Side chains at the interface of a minibinder and a 4Fe-4S domain protein

The target is a 4Fe-4S domain-containing protein, with this sequence: MPLMTSSQAETEAVLTAAKLIMAAITTAPKGRGVSEVNSVLLLAEEIERLAKAMEEHDSHKATPVGIFKRDAQNIRNAEAVLLIGIKGTMPKKPETPLNCGACGYPSCSELIKAQKKRGEDFVGPLCAFQIMDLGIALGVAAKMAGVLNIDNRLMYSAGAAAMNLGFFTADLMIALPLSVSAKNIFFDRS

The starting minibinder has 64 residues: GIEDVVDFLRENEDLDDKELARKLIVFLRDKYLYNPGTEDYDFGKKIFKEVVKKFGLPEEYLLD

The two are predicted to dock like this:
């Protein structure tokens, strides 16, 4: 059997952890027992495309800020990046609607018919319970990475830019970059 | 319509096939797919599906 160094094991561990986190997203607690949260895993080539998209996205915002560029540098150092998202413009279980009104429409059927609009980052209007499910899934993902001692940070900027990349269909995305190092590179201020 | 798609293809003809396909589905989504029940939506949905299939993009993650 071949000898495995700790650095080889660390690289494989990040990829294994990412897959376990993707499975945990599927089984996360969810409203009405149905999950519509999806995820994809980005590796080296896709991570670089994401970093470039983050830099490009900042220049197209009405008020560009350096946060997207700083975060782009952070994710270039990640060993893997999870993109986690949802089709939030559609209500859960339209055949048994809650009609709660939180989306600003009087019924779920009105939300379904509503014109959808993309802002600078994401698409609305959003069903509150789809977004609550996304929030729960993000919390499960970050907690699981933490339990496994995988360096991570939920990252809005990478999620917003990823909407421009066509990796999967969603109305809102958040990213979870993952790495193992002696210092958590996602908080590096040097 | 179709002329907007043709213009997009010409503006991006230097991209490799997979990169072009991913940019194209984002373009179609943003231009056509936000107003269900319209002719633009029906057109965009059809072309989006054809691009995903033709270029071997992951159907499970991109199609309904």
């Amino acid at each position: 059997m071949p000898l495995m160094t700790s650095s080889q094991a660390e690289t494989e561990a990040v990829l294994t952890a990412a897959k376990l986190i993707m499975a945990a997203i599927t089984t996360a607690p969810k409203g009405r027992g149905v999950s519509e949260v999806n995820s994809v895993l980005l590796l080296a080539e896709e991570i670089e495309r994401l970093a470039k998209a983050m830099e490009e996205h900042d220049s197209h915002k009405a008020t560009p800020v350096g946060i997207f560029k700083r975060d782009a540098q952070n994710i270039r150092n990640a060993e893997a990046v999870l993109l986690i998202g949802i089709k939030g413009t559609m209500p859960k279980k339209p055949e048994t609607p809650l009609n709660c009104g939180a989306c600003g429409y009087p019924s779920c059927s009105e939300l379904i018919k509503a014109q959808k609009k993309r802002g600078e980052d994401f698409v609305g209007p959003l069903c509150a319970f789809q977004i609550m499910d996304l929030g729960i899934a993000l919390g499960v993902a970050a907690k699981m990475a933490g339990v496994l001692n995988i360096d991570n940070r939920l990252m809005y900027s990478a999620g917003a830019a990823a909407m421009n990349l066509g990796f999967f269909t969603a109305d809102l995305m958040i990213a979870l970059p993952l790495s193992v190092s002696a210092k958590n590179i996602f908080f590096d201020r040097s | 319509g179709i002329e907007d798609v043709v213009d997009f293809l010409r503006e991006n003809e230097d991209l490799d096939d997979k990169e072009l396909a991913r940019k194209l589905i984002v373009f179609l989504r943003d231009k056509y797919l936000y107003n269900p029940g319209t002719e633009d939506y029906d057109f965009g949905k059809k072309i989006f599906k054809e691009v995903v299939k033709k270029f071997g993009l992951p159907e499970e993650y991109l199609l309904d």

The site includes an exposed stretch of the target from Met163 to Thr169, a basic loop bearing Lys116 and Arg118, and the nearby Val40, Arg49 and Lys87. The binder meets it with its second helix, the loop that follows, and its C-terminal tail. All structures and binding outcomes here come from computational prediction, and none has been measured. Each design makes substitutions in the template, the best binder so far.

The Arg29Met, Asp30Phe, Tyr34Arg variant is predicted to bind worse. In the template, Arg29 hydrogen bonds to the backbone of target Met163, Asp30 forms a salt bridge with target Arg118, and Tyr34 lies against the target's Lys116, Arg118 and Val123. The variant has no reliable pose. Removing an acid and adding a base beside a basic loop is a plausible cause, though the three effects cannot be separated.

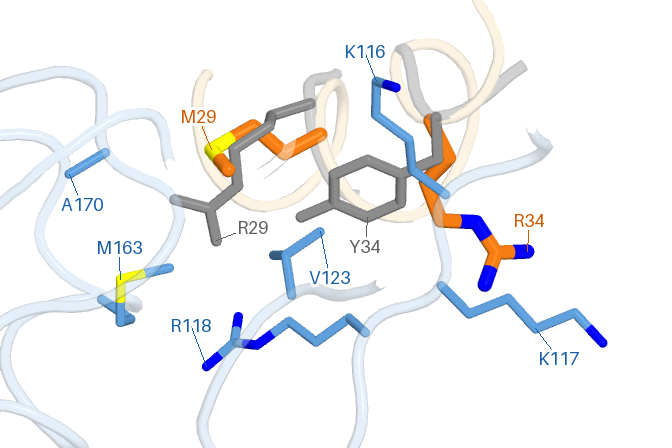
Tyr34Arg and Arg29Met overlaid on the template's pose near target Lys116, Arg118 and Met163, with old side chains gray, new ones orange and target residues blue. Throughout, dashed lines are the polar contacts of just the one model drawn; the text goes by what most predictions agree on, which may be fewer bonds.

With Glu19Gln, the predicted interaction is undermined. Glu19, on the second helix, only grazes target Arg49, yet the variant cannot be placed with confidence. Lost charge attraction may matter, but so faint a contact explains little.

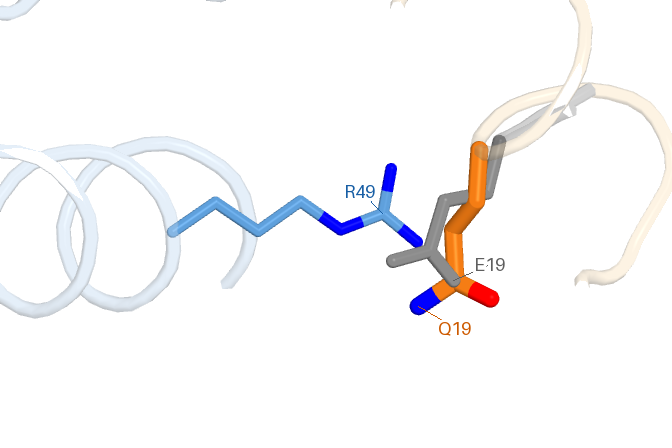
Glu19Gln overlaid on the template's pose near target Arg49.

For Arg29Glu with Leu62Ile, we'd expect weaker binding than the template's. Glutamate might seem to suit the neighboring target Arg118, but it cannot donate arginine's hydrogen bond to the target backbone. Leu62, in the tail, rests on target Phe168. No clear pose emerges, and either substitution could be responsible.

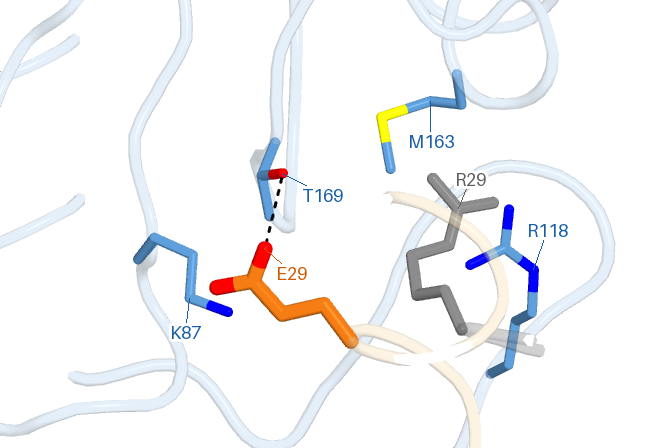
Arg29Glu shown with target Arg118 and Met163.

The predicted effect of Leu63Thr on binding is negative. Leu63, in the tail, has no lasting contact with the target, and the variant's placement is uncertain, so contacts do not explain this result.

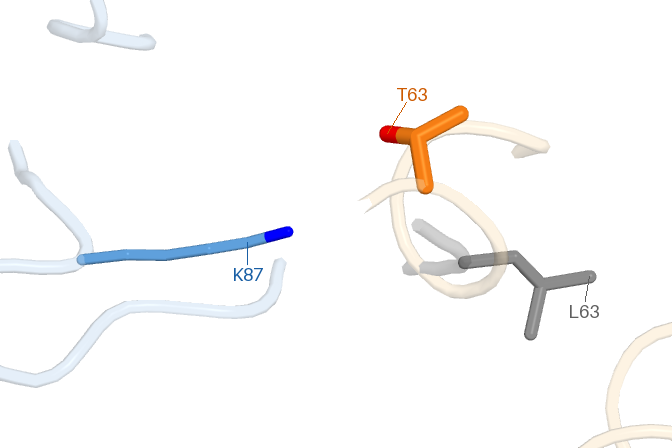
Leu63Thr overlaid on the template's pose near target Lys87.

In the presence of Leu62Ile alone, modelled binding appears diminished. Leu62 touches target Phe168 and hydrogen bonds through its backbone to target Thr169, while the variant finds no dependable pose. Isoleucine branches closer to the backbone, which may fit poorly here.

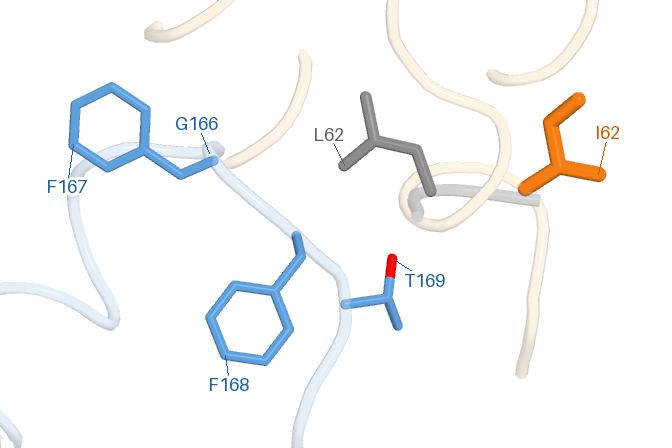
Leu62Ile overlaid on the template's pose near target Phe168 and Thr169.

The Glu19Trp, Arg22Ser variant is predicted to bind about as well as the template. Trp19 spreads across the target's Arg49, Lys52 and Leu165. Ser22 gives up arginine's packing on target Phe167 but hydrogen bonds to Arg49 and the Leu165 backbone, and binder Lys18 gains a salt bridge with target Glu45. Gains and losses may cancel, and the template stays.

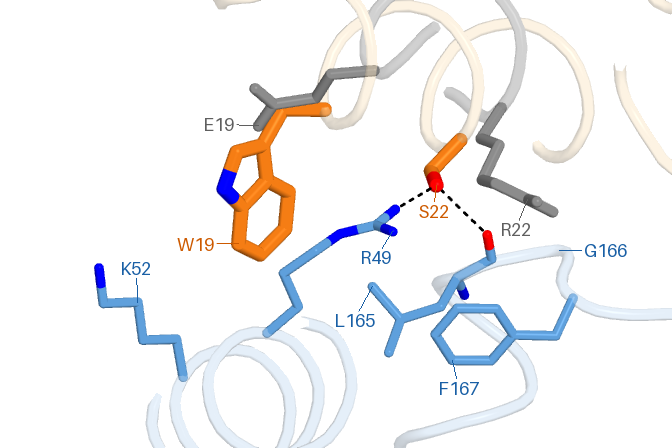
Arg22Ser and Glu19Trp with target Arg49, Lys52, Leu165 and Phe167.

Val26Glu, Tyr61Met and Asp64Glu together are predicted to undermine the interaction. In the template, Val26 sits against target Asn164 and Leu165, Tyr61 against target Val40 and Phe168, and Asp64 pairs with target Lys87. The variant lacks a trustworthy pose. A charge in valine's snug position could be costly, but it is not tested alone.

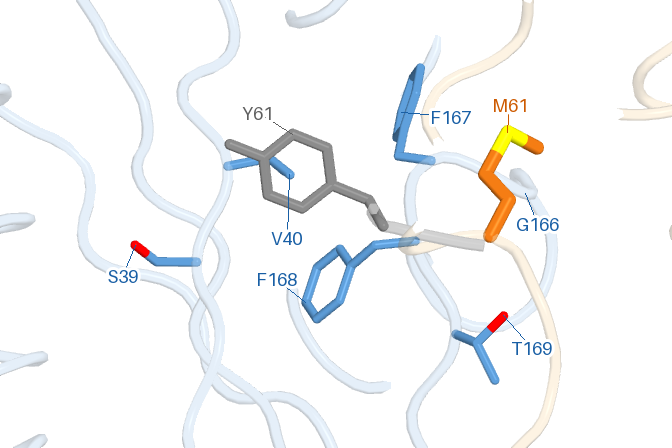
Tyr61Met overlaid on the template's pose near target Val40 and Phe168.

For Arg22Phe, Asp30Tyr and Tyr61Phe, we'd expect binding to fall below the template's. Two charged helix residues, including the partner of target Arg118, become aromatic, and position 61 loses its hydroxyl. No convincing pose results, so we cannot tell whether the new rings make useful contacts.

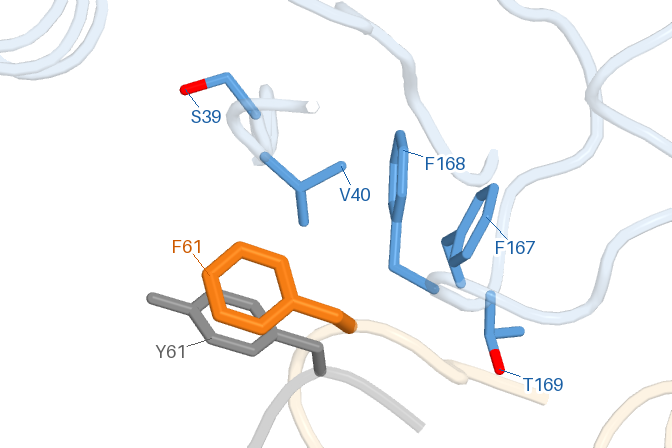
Tyr61Phe overlaid on the template's pose near target Val40 and Phe168.

The predicted effect of Lys23Gln, Leu62Tyr and Leu63Thr is strongly positive. Tyr62 keeps leucine's contact with target Phe168, extends it to Gly166 and Phe167, and hydrogen bonds to the backbone of those two. Thr63 hydrogen bonds to target Lys87 and Thr169, where leucine had no steady partner. Gln23 brushes target Asn164 and Leu165. Elsewhere, binder Phe48 reaches target Thr169 and Tyr61 bonds to the target's Ser39 backbone, while Ile25 leaves target Gly166 and Asp64 loses its salt bridge.

The tail's new hydrogen bonds probably anchor it to the target's exposed backbone. Since Leu63Thr was unfavorable alone, any benefit from it seems to depend on its companions. All three substitutions enter the template.

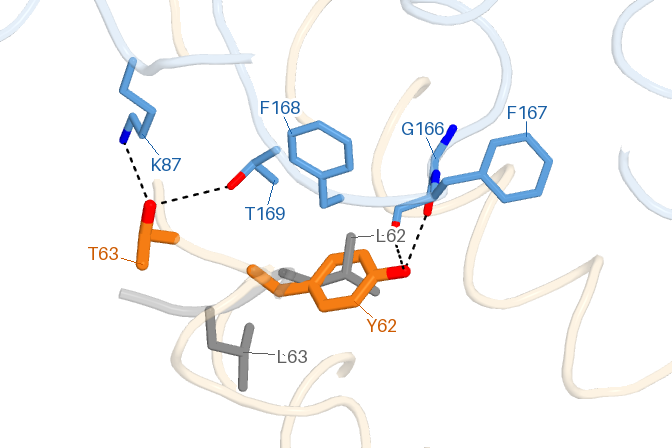
Leu62Tyr and Leu63Thr with target Lys87 and Gly166 through Thr169.

With Tyr61Met, predicted binding appears unaffected. Methionine keeps the packing on target Asn38 and Phe168 and the backbone bonds to Thr169, but drops the Val40 and Ser39 contacts. Binder Thr63 also loses a hydrogen bond to target Lys87. The ring seems dispensable here, though the template retains it.

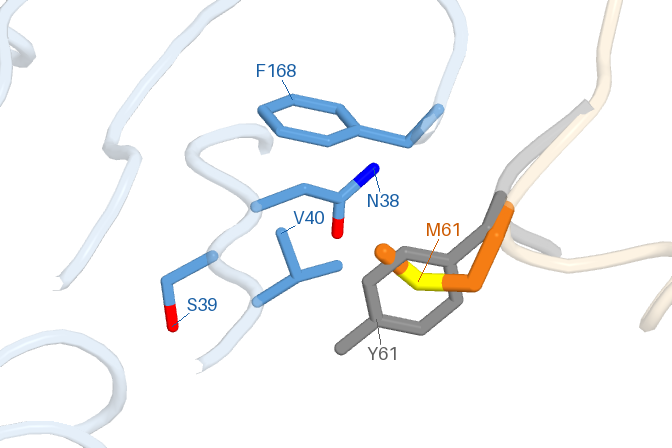
Tyr61Met with target Asn38, Ser39, Val40 and Phe168.

The Glu11Asp, Arg22Tyr, Arg29Ile variant is predicted to bind far worse, and has no credible pose. Glu11, on the first helix, has no steady target contact, which makes the arginines likelier explanations. Arg22 lies along target Gly166 and Phe167, and Arg29 bonds to the target's Met163 backbone, as an isoleucine side chain cannot.

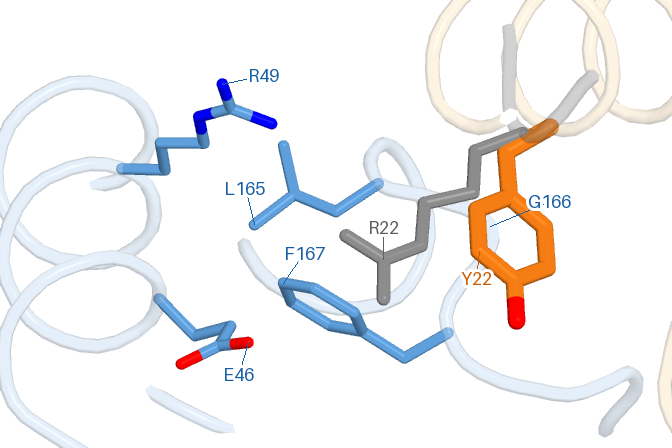
Arg22Tyr overlaid on the template's pose near target Glu46, Arg49 and Phe167.

With Phe48Met and Glu60Asp, the modelled interaction is severely undermined. Met48, on the third helix, loses phenylalanine's contact with target Thr169, while position 60 skims target Asn38 both before and after. Binder Tyr61 shifts from target Ser39 and Val40 toward Gly166 and Phe167, and Tyr62 loses its bond to Gly166. This rearranged tail may outweigh a new hydrogen bond from binder Arg29 to target Asn164.

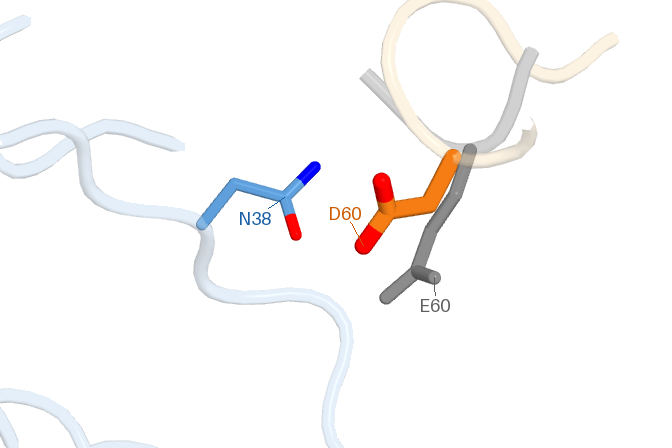
Glu60Asp with target Asn38.

For Lys18Pro with Arg29Lys, we'd expect much weaker binding than the template's. Lys18 has only marginal contact with target Glu45, but proline can distort a helix. Lysine at 29 keeps the charge, yet may not reproduce arginine's bond to target Met163. Without a reliable pose, both explanations remain open.

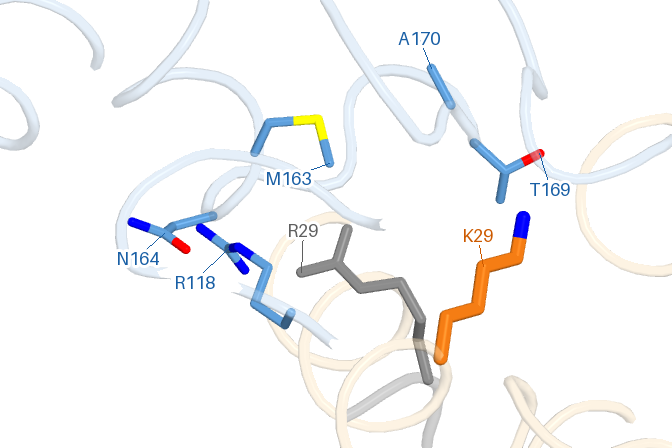
Arg29Lys overlaid on the template's pose near target Arg118 and Met163.

The predicted effect of Asp30Glu is strongly negative. Asp30 forms the salt bridge with target Arg118, and adding a single methylene leaves no well-defined pose. Because the charge is unchanged, side-chain length or geometry probably matters here.

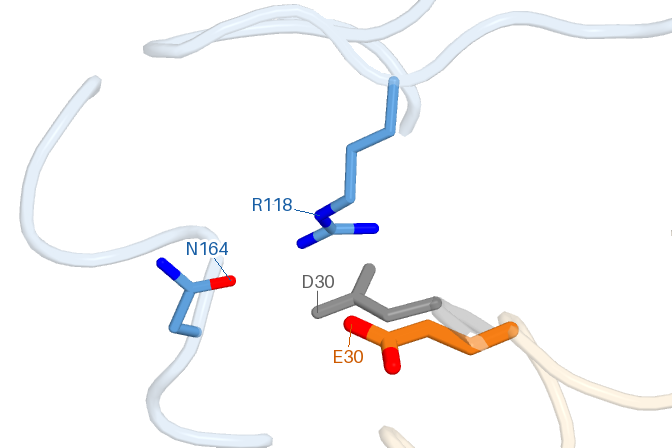
Asp30Glu with target Arg118 and Asn164.

In the presence of Glu19Gln and Asp64Ala, predicted binding appears enhanced. Gln19 still rests on target Arg49, without the salt bridge that Glu19 makes in this template. Ala64 keeps the backbone hydrogen bond to target Lys87. Binder Gln23 gains a bond to the target's Asn164 backbone, and Phe48 leaves target Thr169. The new bond may help, but neither substitution can be credited separately, and Glu19Gln alone was unfavorable in the starting binder. Both are carried forward.

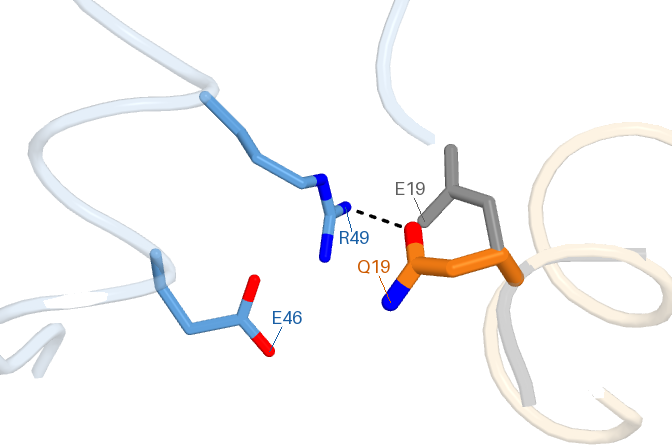
Glu19Gln with target Glu46 and Arg49.

The Tyr61Met variant of this template is predicted to bind better. Met61 again keeps contact with target Asn38 and Phe168 and a backbone bond to Thr169, while giving up Ser39 and Val40. Contacts do not explain why a previously neutral substitution now helps, although a flexible side chain may suit the altered tail. Met61 joins the template.

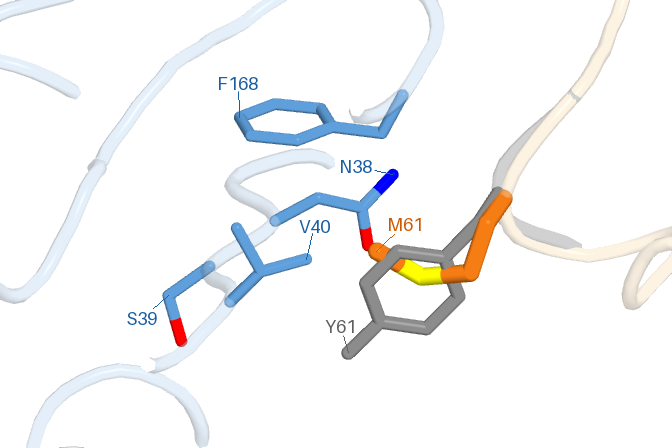
Tyr61Met with target Asn38, Ser39, Val40 and Phe168.

Arg29Leu, Leu33Lys and Met61Tyr are predicted to undermine the interaction badly, and no firm pose remains. Leu29 cannot make the side-chain bond to target Met163, and Lys33 puts a positive charge in the loop where leucine grazed target Lys116. Restoring Tyr61 reverses the previous gain, but that alone seems too little to explain so large a loss.

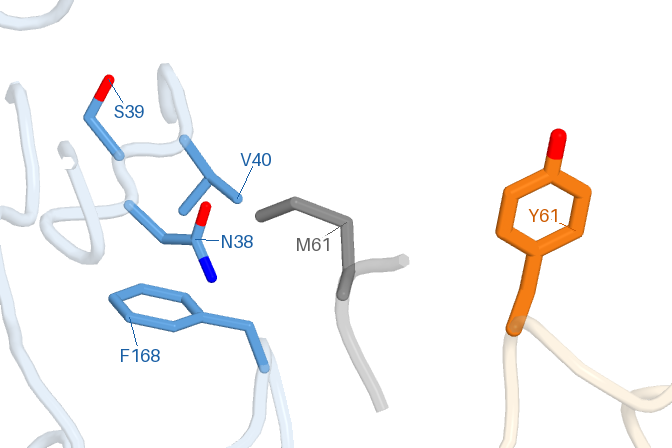
Met61Tyr overlaid on the template's pose near target Asn38 and Phe168.

For Gln23Leu with Val26Phe, we'd expect binding far weaker than the template's. Leucine cannot form Gln23's hydrogen bond to the target's Asn164 backbone, and phenylalanine may be too bulky where Val26 meets target Asn164 and Leu165. The variant's pose is too uncertain to distinguish these possibilities.

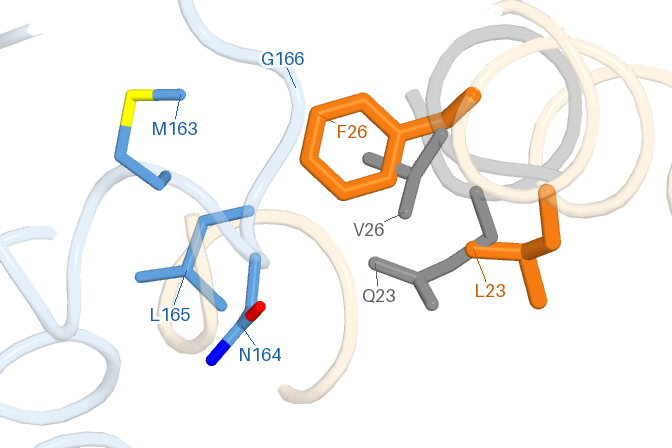
Val26Phe and Gln23Leu overlaid on the template's pose near target Asn164 and Leu165.

The best design overall carries Glu19Gln, Lys23Gln, Tyr61Met, Leu62Tyr, Leu63Thr and Asp64Ala. It has a confidently modelled interface and is predicted to bind far better than the starting binder.

Its sequence is: GIEDVVDFLRENEDLDDKQLARQLIVFLRDKYLYNPGTEDYDFGKKIFKEVVKKFGLPEEMYTA

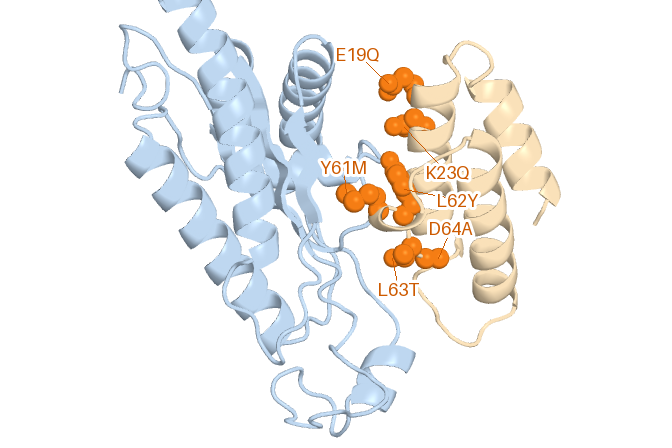
The final complex, with the target pale blue, the binder pale orange and side chains that differ from the start as orange spheres.

The predictions favor a binder that combines packing with hydrogen bonds along the target's Met163 to Thr169 stretch. In the tail, that means flexible, nonpolar Met61 against target Phe168, an aromatic hydrogen-bonding Tyr62 at target Gly166 and Phe167, and small, polar Thr63 at target Lys87 and Thr169. On the second helix, they favor Gln23 and Arg29 as donors to the target backbone, compact Val26 against target Leu165, and Lys18 and Arg22 paired with target Glu46. Tyr34 covers the target's basic loop, while positions 19 and 64 can be uncharged in this setting.

The predictions disfavor lengthening Asp30, even though its salt bridge is not among the final contacts, and, in the starting tail, isoleucine at 62. Every design that replaces Arg29 or Val26 also fares worse, though always alongside other substitutions. Positions 19, 61 and 63 give different outcomes in different company, so each is best judged together with the rest of the interface.